# Side-chain swaps in a nanobody against an Acidobacteriota protein

The target was a tyrosine specific protein phosphatases domain-containing protein from Acidobacteriota.

Target sequence: MDMTWITSRIAVGGGIWNEENMQELVRKGVTHIIDMQIEFDDRPLAEPHGVYVLYNPTDDDFQIKPPELFQRGVDFALEALSDDESKVYIHCAAGVHRAPMMTLAIMRVLGWSLEKAKDLIQTRRYVVDFADCYVESVERFMEIYERAQPETTR

Starting nanobody, numbered sequentially along the chain: QVQLVESGGGLVQAGGSLRLSCAASGFTSRVWRMEWYRQAPGKEREGVAYIRTNGHGTRYADSVKGRFTISRDNAKNTVYLQMNSLKPEDTAVYYCNVKAIDREGNSYNYWGQGTQVTVSA

This is the structural model for those sequences.
Amino acid sequence: MDMTWITSRIAVGGGIWNEENMQELVRKGVTHIIDMQIEFDDRPLAEPHGVYVLYNPTDDDFQIKPPELFQRGVDFALEALSDDESKVYIHCAAGVHRAPMMTLAIMRVLGWSLEKAKDLIQTRRYVVDFADCYVESVERFMEIYERAQPETTR
Amino acid sequence: QVQLVESGGGLVQAGGSLRLSCAASGFTSRVWRMEWYRQAPGKEREGVAYIRTNGHGTRYADSVKGRFTISRDNAKNTVYLQMNSLKPEDTAVYYCNVKAIDREGNSYNYWGQGTQVTVSA
């Protein structure tokens, strides 16, 4: 199974193609999946294991992605992480473009700076390639997200 | 130190309205959801409404949908619950809950002390 842990609770990787792949994810403690593939839907494989799936497909077409794509993934991830035992796997086919893009948005919402989030993901998963348009898509979403946040007290 | 200060509870006749407020301060983790819960005598605490801090996603329990409105003040860390068309079955202690999350993904729940709402027939 092509999977890389970015934090103790968030992993990024390639496709889930068969039962053996799904069983390996479950053994590693994955409870929630964000499926970024347009080409394969994980839900039939995940259902027997009680693993929650967000089907959040997008093309790997190097185009600007709409904020709604990130909104769905972020909402799902925050809900999952609210349970201390949950672990989230974000994936596309190769785990090179679409899944790292979604993971970047999630880490940004958690409070990571853009540079530190990119660096951690890239350092942990060497094959990651942050396309400029995908990073821009994340940052456009973050502008909307941050504008809506209440003021925090330090 | 996190503080949640609830206000706006009281005694009201059926059909009346109340507005609850919860002022939140002292967070060091990112607040991502603010909620109202209630607990009637002899019952379990139940979710009433929540609002995500990004302005997207409000949700209501079926029993209050159309009568209650959750909102927040962008300039203040304050969440409101506007309760209209109150019924005796809405009688409960109402609790503010704030959900926060840190960079590692660890979740924190903070609870207010509660404010009593009593709806008389």
């Amino acid at each position: 199974m092509d999977m890389t842990w970015i934090t103790s609770r968030i992993a990024v990787g390639g496709g889930i193609w068969n039962e053996e792949n799904m069983q390996e994810l479950v053994r590693k403690g994955v409870t929630h999946i964000i499926d970024m593939q347009i080409e394969f839907d994980d839900r039939p494989l995940a259902e027997p294991h009680g693993v929650y799936v967000l089907y959040n497909p997008t093309d790997d077409d190097f185009q600007i992605k709409p904020p709604e794509l990130f909104q769905r993934g972020v909402d799902f991830a925050l809900e999952a992480l609210s349970d201390d035992e949950s672990k989230v796997y974000i994936h596309c086919a190769a785990g090179v473009h679409r899944a790292p893009m979604m993971t970047l948005a999630i880490m940004r919402v958690l409070g990571w700076s853009l540079e530190k989030a990119k660096d951690l993901i890239q350092t942990r998963r060497y094959v990651v390639d942050f396309a400029d348009c995908y990073v821009e898509s994340v940052e456009r979403f973050m502008e909307i997200y941050e504008r809506a946040q209440p003021e925090t007290t330090r | 130190q996190v503080q949640l200060v609830e206000s706006g509870g009281g005694l009201v006749q059926a059909g009346g309205s109340l507005r609850l407020s919860c002022a939140a301060s002292g967070f060091t983790s990112r607040v991502w959801r603010m909620e109202w819960y209630r607990q009637a005598p002899g019952k379990e605490r139940e979710g009433v409404a929540y609002i995500r801090t990004n302005g997207h996603g409000t949700r209501y329990a079926d029993s209050v949908k159309g009568r209650f409105t959750i909102s927040r003040d962008n300039a203040k860390n304050t969440v409101y619950l506007q309760m209209n068309s109150l019924k005796p079955e809405d009688t409960a202690v109402y609790y503010c809950n704030v959900k926060a999350i840190d960079r590692e993904g660890n979740s924190y729940n903070y609870w207010g002390q509660g404010t009593q709402v009593t709806v008389s027939a």

All structures and effects described here were predicted by computation, and none was measured in an experiment.

1. The first mutant swapped the nanobody's Gly55 to Met and Asp102 to Gly, and was predicted to bind worse than the starting design, which served as the reference. Gly55 in CDR2 had only grazed the target's Ala148, and Asp102 in CDR3 had only grazed its Leu110. The mutant could not be placed reliably on the target, so its contacts were unknown. Removing one glycine and adding another may have changed the shapes these loops preferred, but either swap could have been responsible.

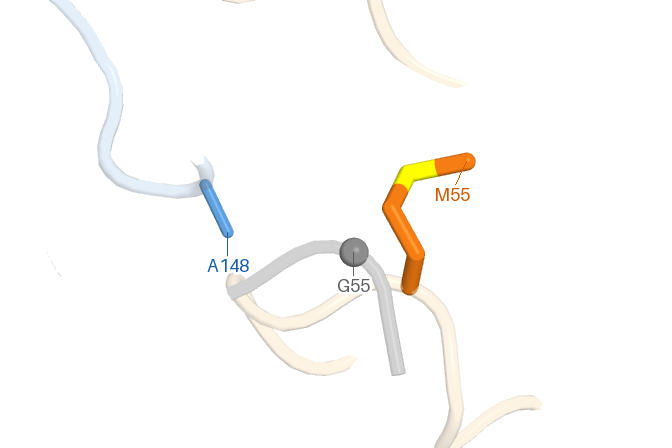
Gly55 to Met near the target's Ala148, with the old side chain in gray, the new one in orange and target residues in blue. Here and below, any dashes link polar atoms that lie close in one sampled model; the description keeps to bonds found in a majority of the models.

2. Swapping Gly105 to Asn in CDR3 decreased predicted affinity. In the reference, the backbone of this glycine formed a hydrogen bond with the target's Arg9, whereas the mutant had no dependable binding geometry. Asparagine has the same backbone bonding groups, so the likelier difficulty was its side chain. Glycine can approach a surface closely and adopt angles that strain other residues, and the loop may have relied on that freedom.

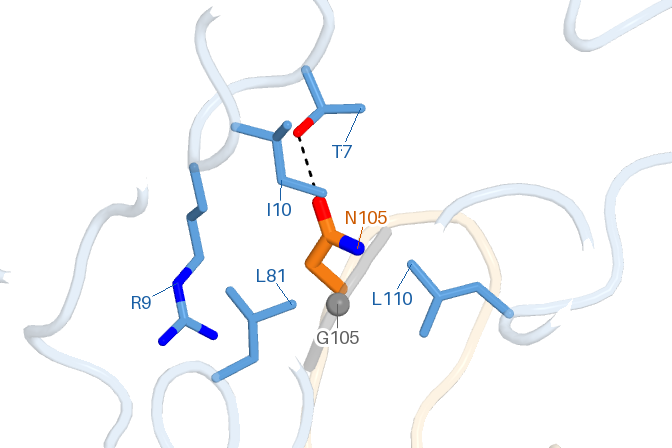
Gly105 to Asn, with the target's Thr7, Arg9, Ile10, Leu81 and Leu110.

3. Thr53 to Pro in CDR2, together with Ile101 to Val in CDR3, was predicted to be harmful. Thr53 had hydrogen-bonded to the target's Gln149 and rested against its Pro150. Ile101 had nestled against a hydrophobic patch made by the target's helical residues Leu78, Leu81 and Leu110. Proline lacks threonine's hydroxyl, and valine is one carbon smaller than isoleucine, so either contact could have suffered. The mutant's placement was too uncertain to tell.

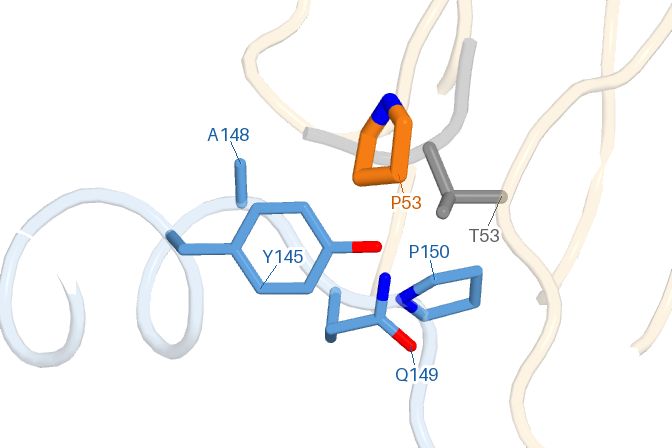
Thr53 to Pro beside the target's Tyr145, Ala148, Gln149 and Pro150.

4. Predicted binding was reduced when Thr28 in CDR1 and Thr53 in CDR2 were both swapped to Ser. Thr28 had made no lasting contact with the target, while Thr53 had engaged the target's loop at Gln149 and Pro150. No trustworthy complex emerged for the mutant. Serine keeps a hydroxyl but lacks threonine's methyl group, which may have helped position 53 fit that loop, although an effect of the swap at 28 could not be excluded.

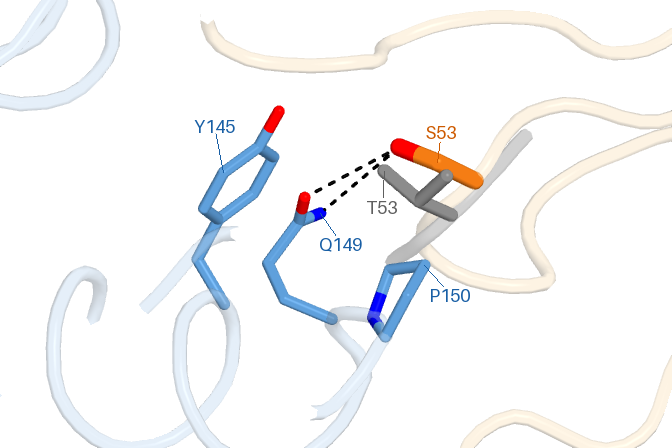
Thr53 to Ser beside the target's Tyr145, Gln149 and Pro150.

5. A mutant carrying Gly55 to Asp and Gly105 to Ser was predicted to bind much worse than the reference. Gly55 had lain lightly against the target's Ala148, and Gly105 had made the backbone hydrogen bond to its Arg9. Where the mutant sat was unresolved. Both CDR2 and CDR3 had lost a glycine, and the added side chains may have crowded the interface or restricted the loops. The cost could not be divided between them.

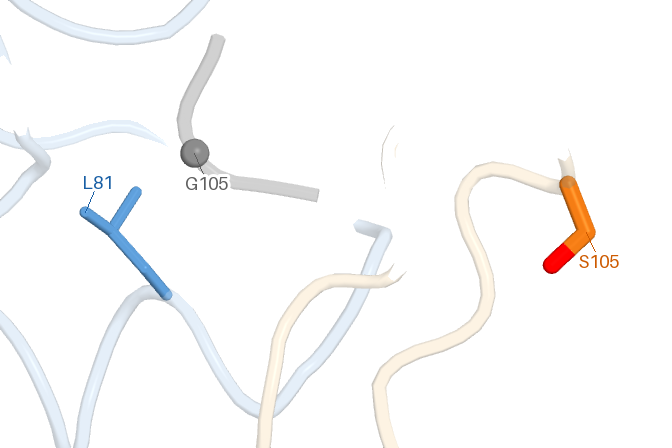
Gly105 to Ser near the target's Leu81, with the mutant laid onto the reference's pose.

6. With Asn54 to Pro in CDR2, predicted affinity decreased. The asparagine had hydrogen-bonded to the target's Gln71 and leaned against the ring of its Tyr145, linking two helical parts of the surface. The mutant gave no reliable arrangement to compare. Proline has no side-chain amide and constrains the backbone, so the loop may have needed a small polar residue here, or the conformation that asparagine allowed.

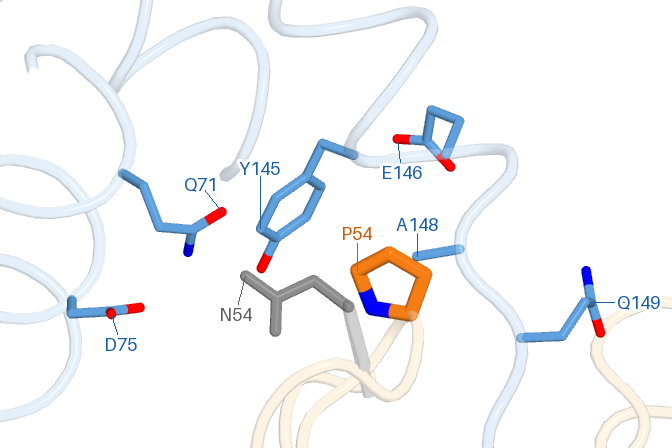
Asn54 to Pro, with target residues including Gln71, Asp75, Tyr145 and Gln149.

7. Val31 to Thr in CDR1, combined with Ile101 to Lys in CDR3, sharply reduced predicted binding. Val31 had merely brushed the target's Gln149, whereas Ile101 had covered its Leu78, Leu81 and Leu110. The mutant could not be positioned with confidence. Lysine was the more plausible cause, because burying a charge among leucines means removing water from it without supplying a partner. That remained an inference, since neither swap was made alone.

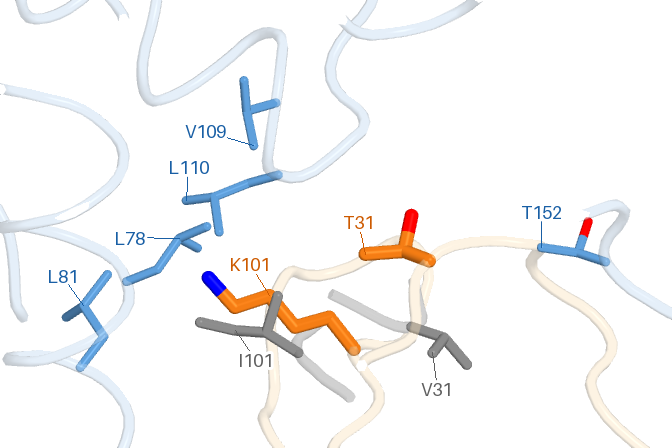
Ile101 to Lys and Val31 to Thr, with the mutant laid onto the reference's pose and the target's Leu78, Leu81, Val109, Leu110 and Thr152 drawn.

8. The pair Gly55 to Thr and Arg103 to His was predicted to be very harmful. In CDR3, Arg103 had lain against the target's Gly111 and Trp112, with its backbone hydrogen-bonded to the latter. In CDR2, Gly55 had just reached the target's Ala148. The mutant's contacts could not be established. A polar ring may have fitted less well than arginine's aliphatic stem, or branched threonine may have distorted CDR2, since predicted binding had also fallen in the earlier mutants lacking Gly55.

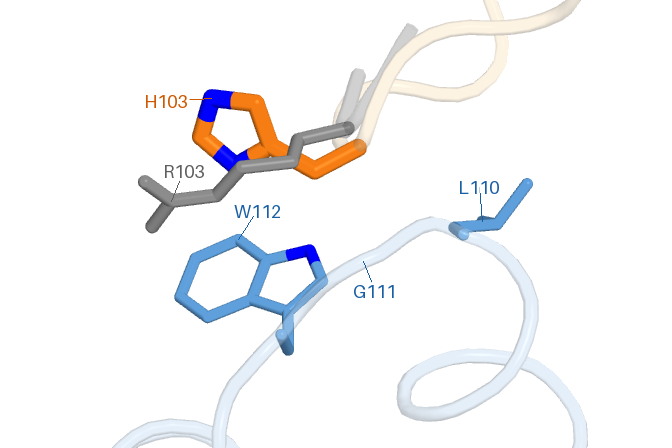
Arg103 to His beside the target's Leu110, Gly111 and Trp112.

9. Swapping Arg30 to His in CDR1 increased predicted affinity. Arginine had touched the target's Val109, hydrogen-bonded to that residue's backbone and formed a salt bridge with its Glu146. Histidine gave up those polar links but stayed against Val109, and it both contacted and hydrogen-bonded to the target's Tyr145. A compact ring probably suited the space between these helical residues better than a long, flexible chain. Exposed salt bridges often contribute little because water competes for both charges. This mutant became the reference.

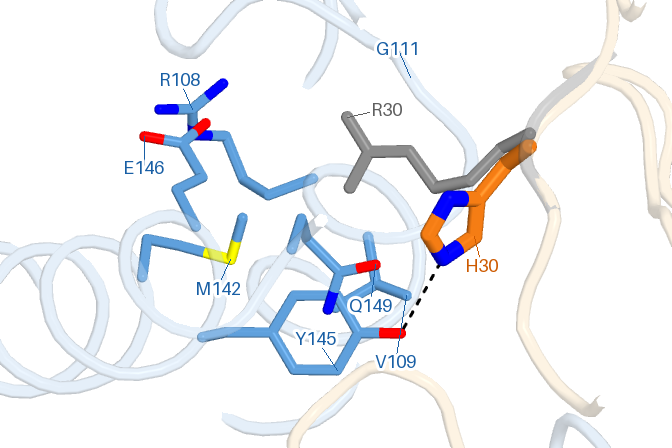
Arg30 to His among target residues including Val109, Met142, Tyr145 and Glu146.

10. Predicted binding was improved by Arg103 to Leu together with Ser107 to Pro, both in CDR3. Leucine preserved arginine's contacts with the target's Gly111 and Trp112, including the backbone hydrogen bond, which suggested that the positive charge was dispensable. Ser107 had touched the target's Ser82 and hydrogen-bonded to the backbone of its Leu81 and Ser82. Proline lost those bonds and instead fitted against the target's Leu81, Ser82 and Asp84, where a helix gives way to a loop.

The nanobody's Glu104 also gained a backbone hydrogen bond to the target's Thr7. Nonpolar contact and a stiffer CDR3 could both have helped, but the gain belonged to the pair. Both swaps were carried into the new reference.

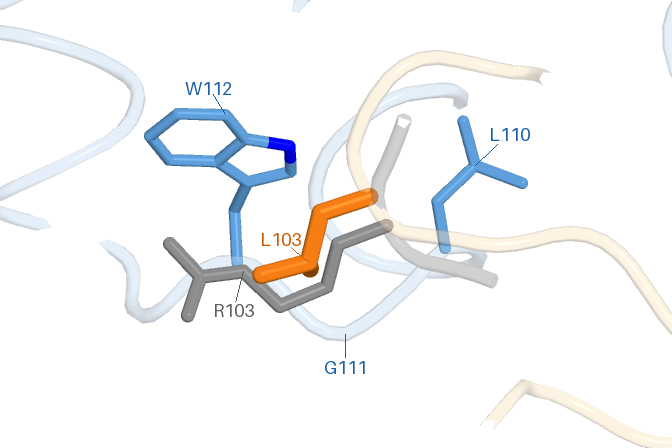
Arg103 to Leu beside the target's Leu110, Gly111 and Trp112.

11. A mutant with Ser29 to Tyr in CDR1 and Tyr50 to Trp in CDR2 was predicted to bind better. Neither position made persistent contact with the target before or after the swaps. The new interactions appeared in CDR3, where Glu104 hydrogen-bonded to the backbone of the target's Ser8, and Asn106 to its Arg9. The larger aromatic side chains may have altered how the loops were supported, but the contacts did not explain the link or show which swap mattered. Both were kept in the reference.

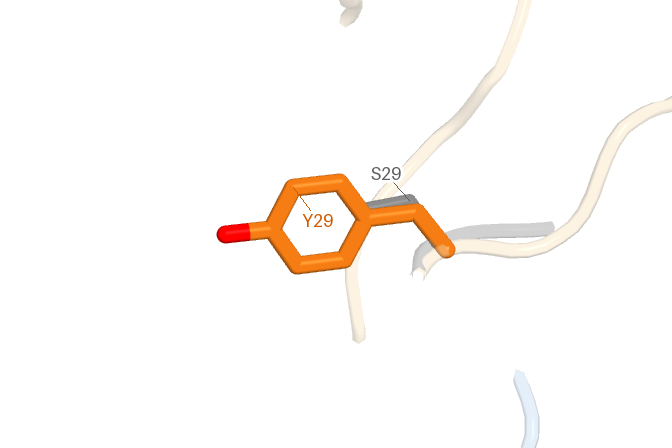
Ser29 to Tyr, with no target residue close enough to be drawn.

12. Predicted affinity decreased greatly when Asp102 and Glu104 in CDR3 were both swapped to Tyr. Asp102 had only skimmed the target's Leu110. Glu104 had been more involved, resting on the target's Thr7, bonding to it through the nanobody backbone, and hydrogen-bonding to the backbone of the target's Ser8. No convincing placement was found for the mutant. Bulky rings in place of acidic groups may have disturbed these bonds or the loop's shape, and the reference was retained.

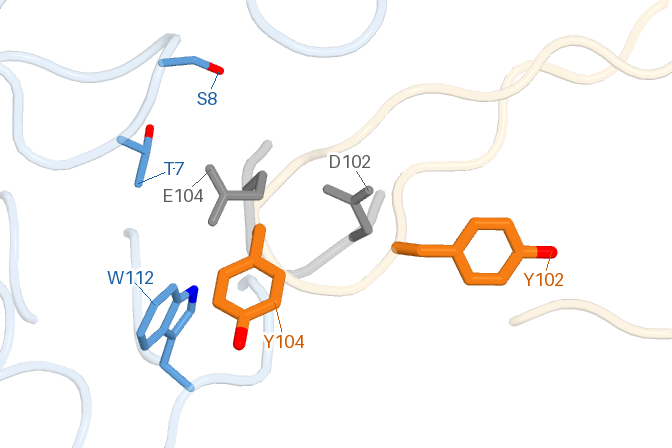
Glu104 to Tyr and Asp102 to Tyr, with the target's Thr7, Ser8 and Trp112.

13. The Asn54 to Met mutant was predicted to bind worse. In the current reference, this CDR2 asparagine lay against the target's Tyr145 and no longer bonded to its Gln71. Methionine kept the Tyr145 contact and reached the target's Glu146, but the nanobody shifted. Its His30 no longer rested against Tyr145, its Arg52 lost a salt bridge to the target's Glu79, and its Thr53 lost the hydrogen bond to the target's Gln149. The longer side chain apparently gained a local contact at its neighbors' expense.

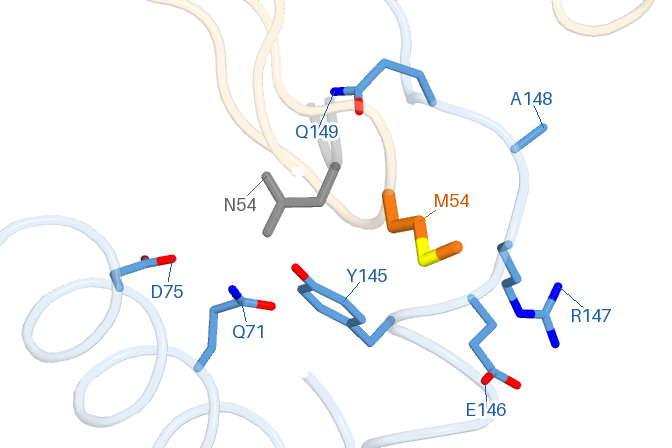
Asn54 to Met, with target residues including Gln71, Tyr145, Glu146 and Gln149.

14. Ile101 to Leu with Pro107 to Gly, both in CDR3, greatly reduced predicted binding. Leucine met the same target residues as isoleucine had, namely Leu78, Leu81 and Leu110. Glycine, however, made only glancing contact with the target's Leu81 and Asp84, where proline had fitted closely against these and Ser82. The nanobody's Glu104 lost its side-on contact with the target's Thr7 and its bond to the backbone of Ser8, although Arg52 in CDR2 gained a bond to the backbone of the target's Asp75. The pattern suggested a looser CDR3 without proline, but leucine's different branching could also have contributed.

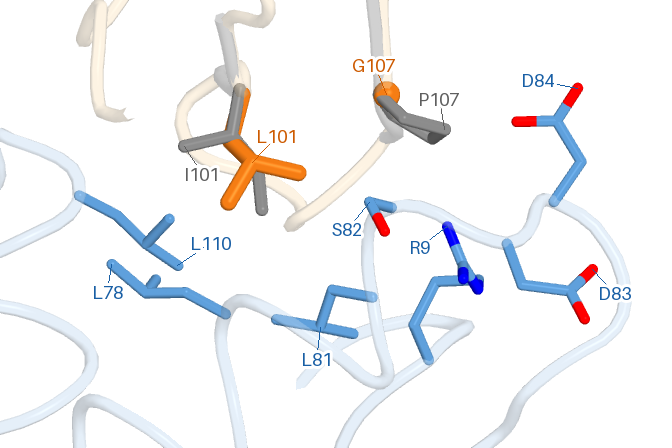
Ile101 to Leu and Pro107 to Gly, with target residues including Leu78, Leu81, Ser82, Asp84 and Leu110.

15. Arg52 to Met in CDR2 and Gly105 to Lys in CDR3 were together predicted to be highly harmful. Arg52 had formed salt bridges with Asp75 and Glu79, which lie about a turn apart on a target helix, and uncharged methionine could not replace them. Lysine put a long, positive side chain where glycine's backbone had bonded to the target's Arg9, itself positive. Either change could have accounted for the result, and the mutant's orientation remained uncertain.

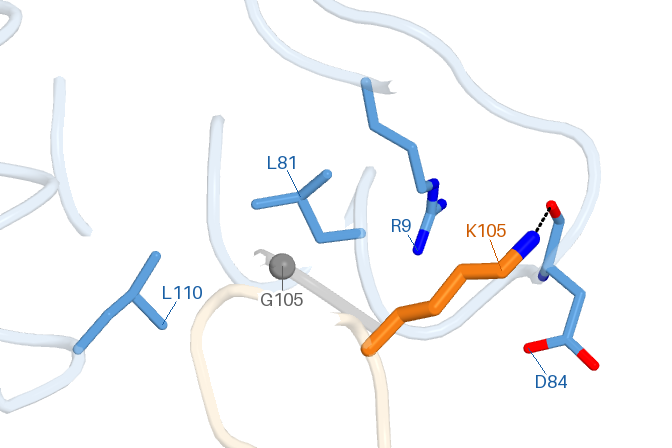
Gly105 to Lys near the target's Arg9, Leu81, Asp84 and Leu110.

16. Swapping His30 back to Arg in CDR1, along with Gly105 to Asp in CDR3, gave a mutant predicted to bind far worse. It had no reliable position on the target. The reversal removed the ring that had met the target's Val109 and Tyr145, undoing an earlier predicted gain. Aspartate might have been expected to attract the target's Arg9, yet the mutant fared poorly, as had those with Asn, Ser or Lys at 105. This suggested that room or backbone freedom mattered more there than charge.

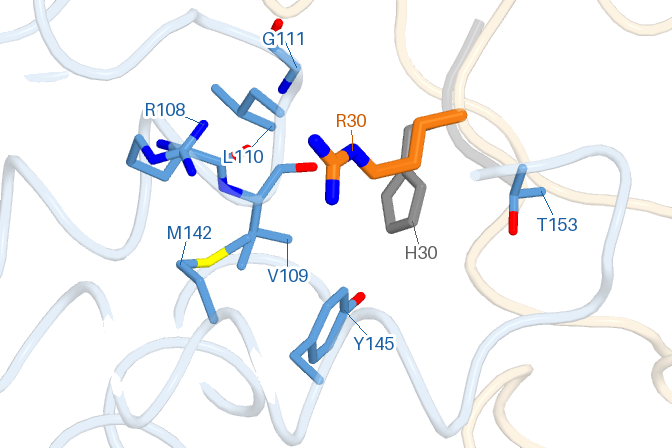
His30 to Arg, with the mutant laid onto the reference's pose and target residues including Val109, Met142 and Tyr145 drawn.

The best design overall was mutant 11, which carried Ser29 to Tyr, Arg30 to His, Tyr50 to Trp, Arg103 to Leu and Ser107 to Pro. It was predicted to bind far better than the starting nanobody, and its interface was modelled with confidence.

Final sequence: QVQLVESGGGLVQAGGSLRLSCAASGFTYHVWRMEWYRQAPGKEREGVAWIRTNGHGTRYADSVKGRFTISRDNAKNTVYLQMNSLKPEDTAVYYCNVKAIDLEGNPYNYWGQGTQVTVSA

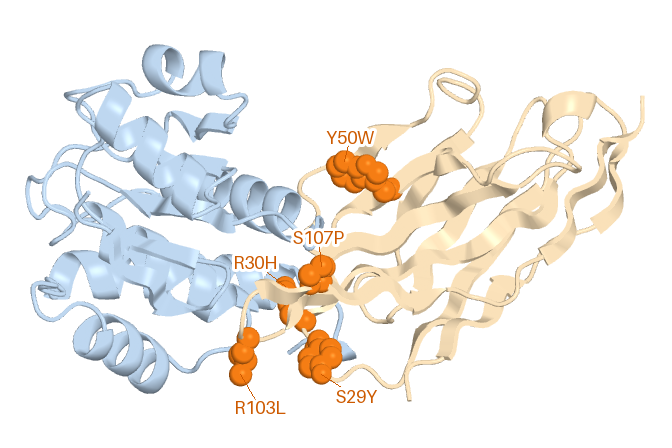
The whole final complex, with the target in pale blue, the nanobody in pale orange and the side chains that differ from the start as orange spheres.

Against this target, the predictions favored nonpolar contact at the center of the site. The nanobody's Ile101 covered the target's Leu78, Leu81 and Leu110, and its Trp32 lay against the same helix as Leu78. In CDR3, leucine at 103 suited the target's Gly111 and Trp112, and proline at 107 suited the helix end around its Ser82. The nanobody's Glu104, Gly105 and Asn106 hydrogen-bonded to the target's stretch from Thr7 to Arg9.

Elsewhere, the favored design set Arg33 and Arg52 against the target's acidic Asp75 and Glu79 patch, and a compact, hydrogen-bonding histidine at 30 against its Val109 and Tyr145. Small polar residues, Thr53 and Asn54, met the target's Gln149, Pro150 and Tyr145, while framework residues Arg72 and Asn77 bonded to its Ala148 backbone and Thr152. Aromatics at 29 and 50 were favored as a pair, without steady target contact.

The clearest things to avoid, according to single swaps, were proline or methionine at 54 and asparagine in place of Gly105. Paired swaps also argued, less decisively, against other side chains at 105, replacing Gly55, Thr53, Ile101 or Asp102, removing the charge at 52, tyrosine at 104, histidine at 103 and glycine at 107.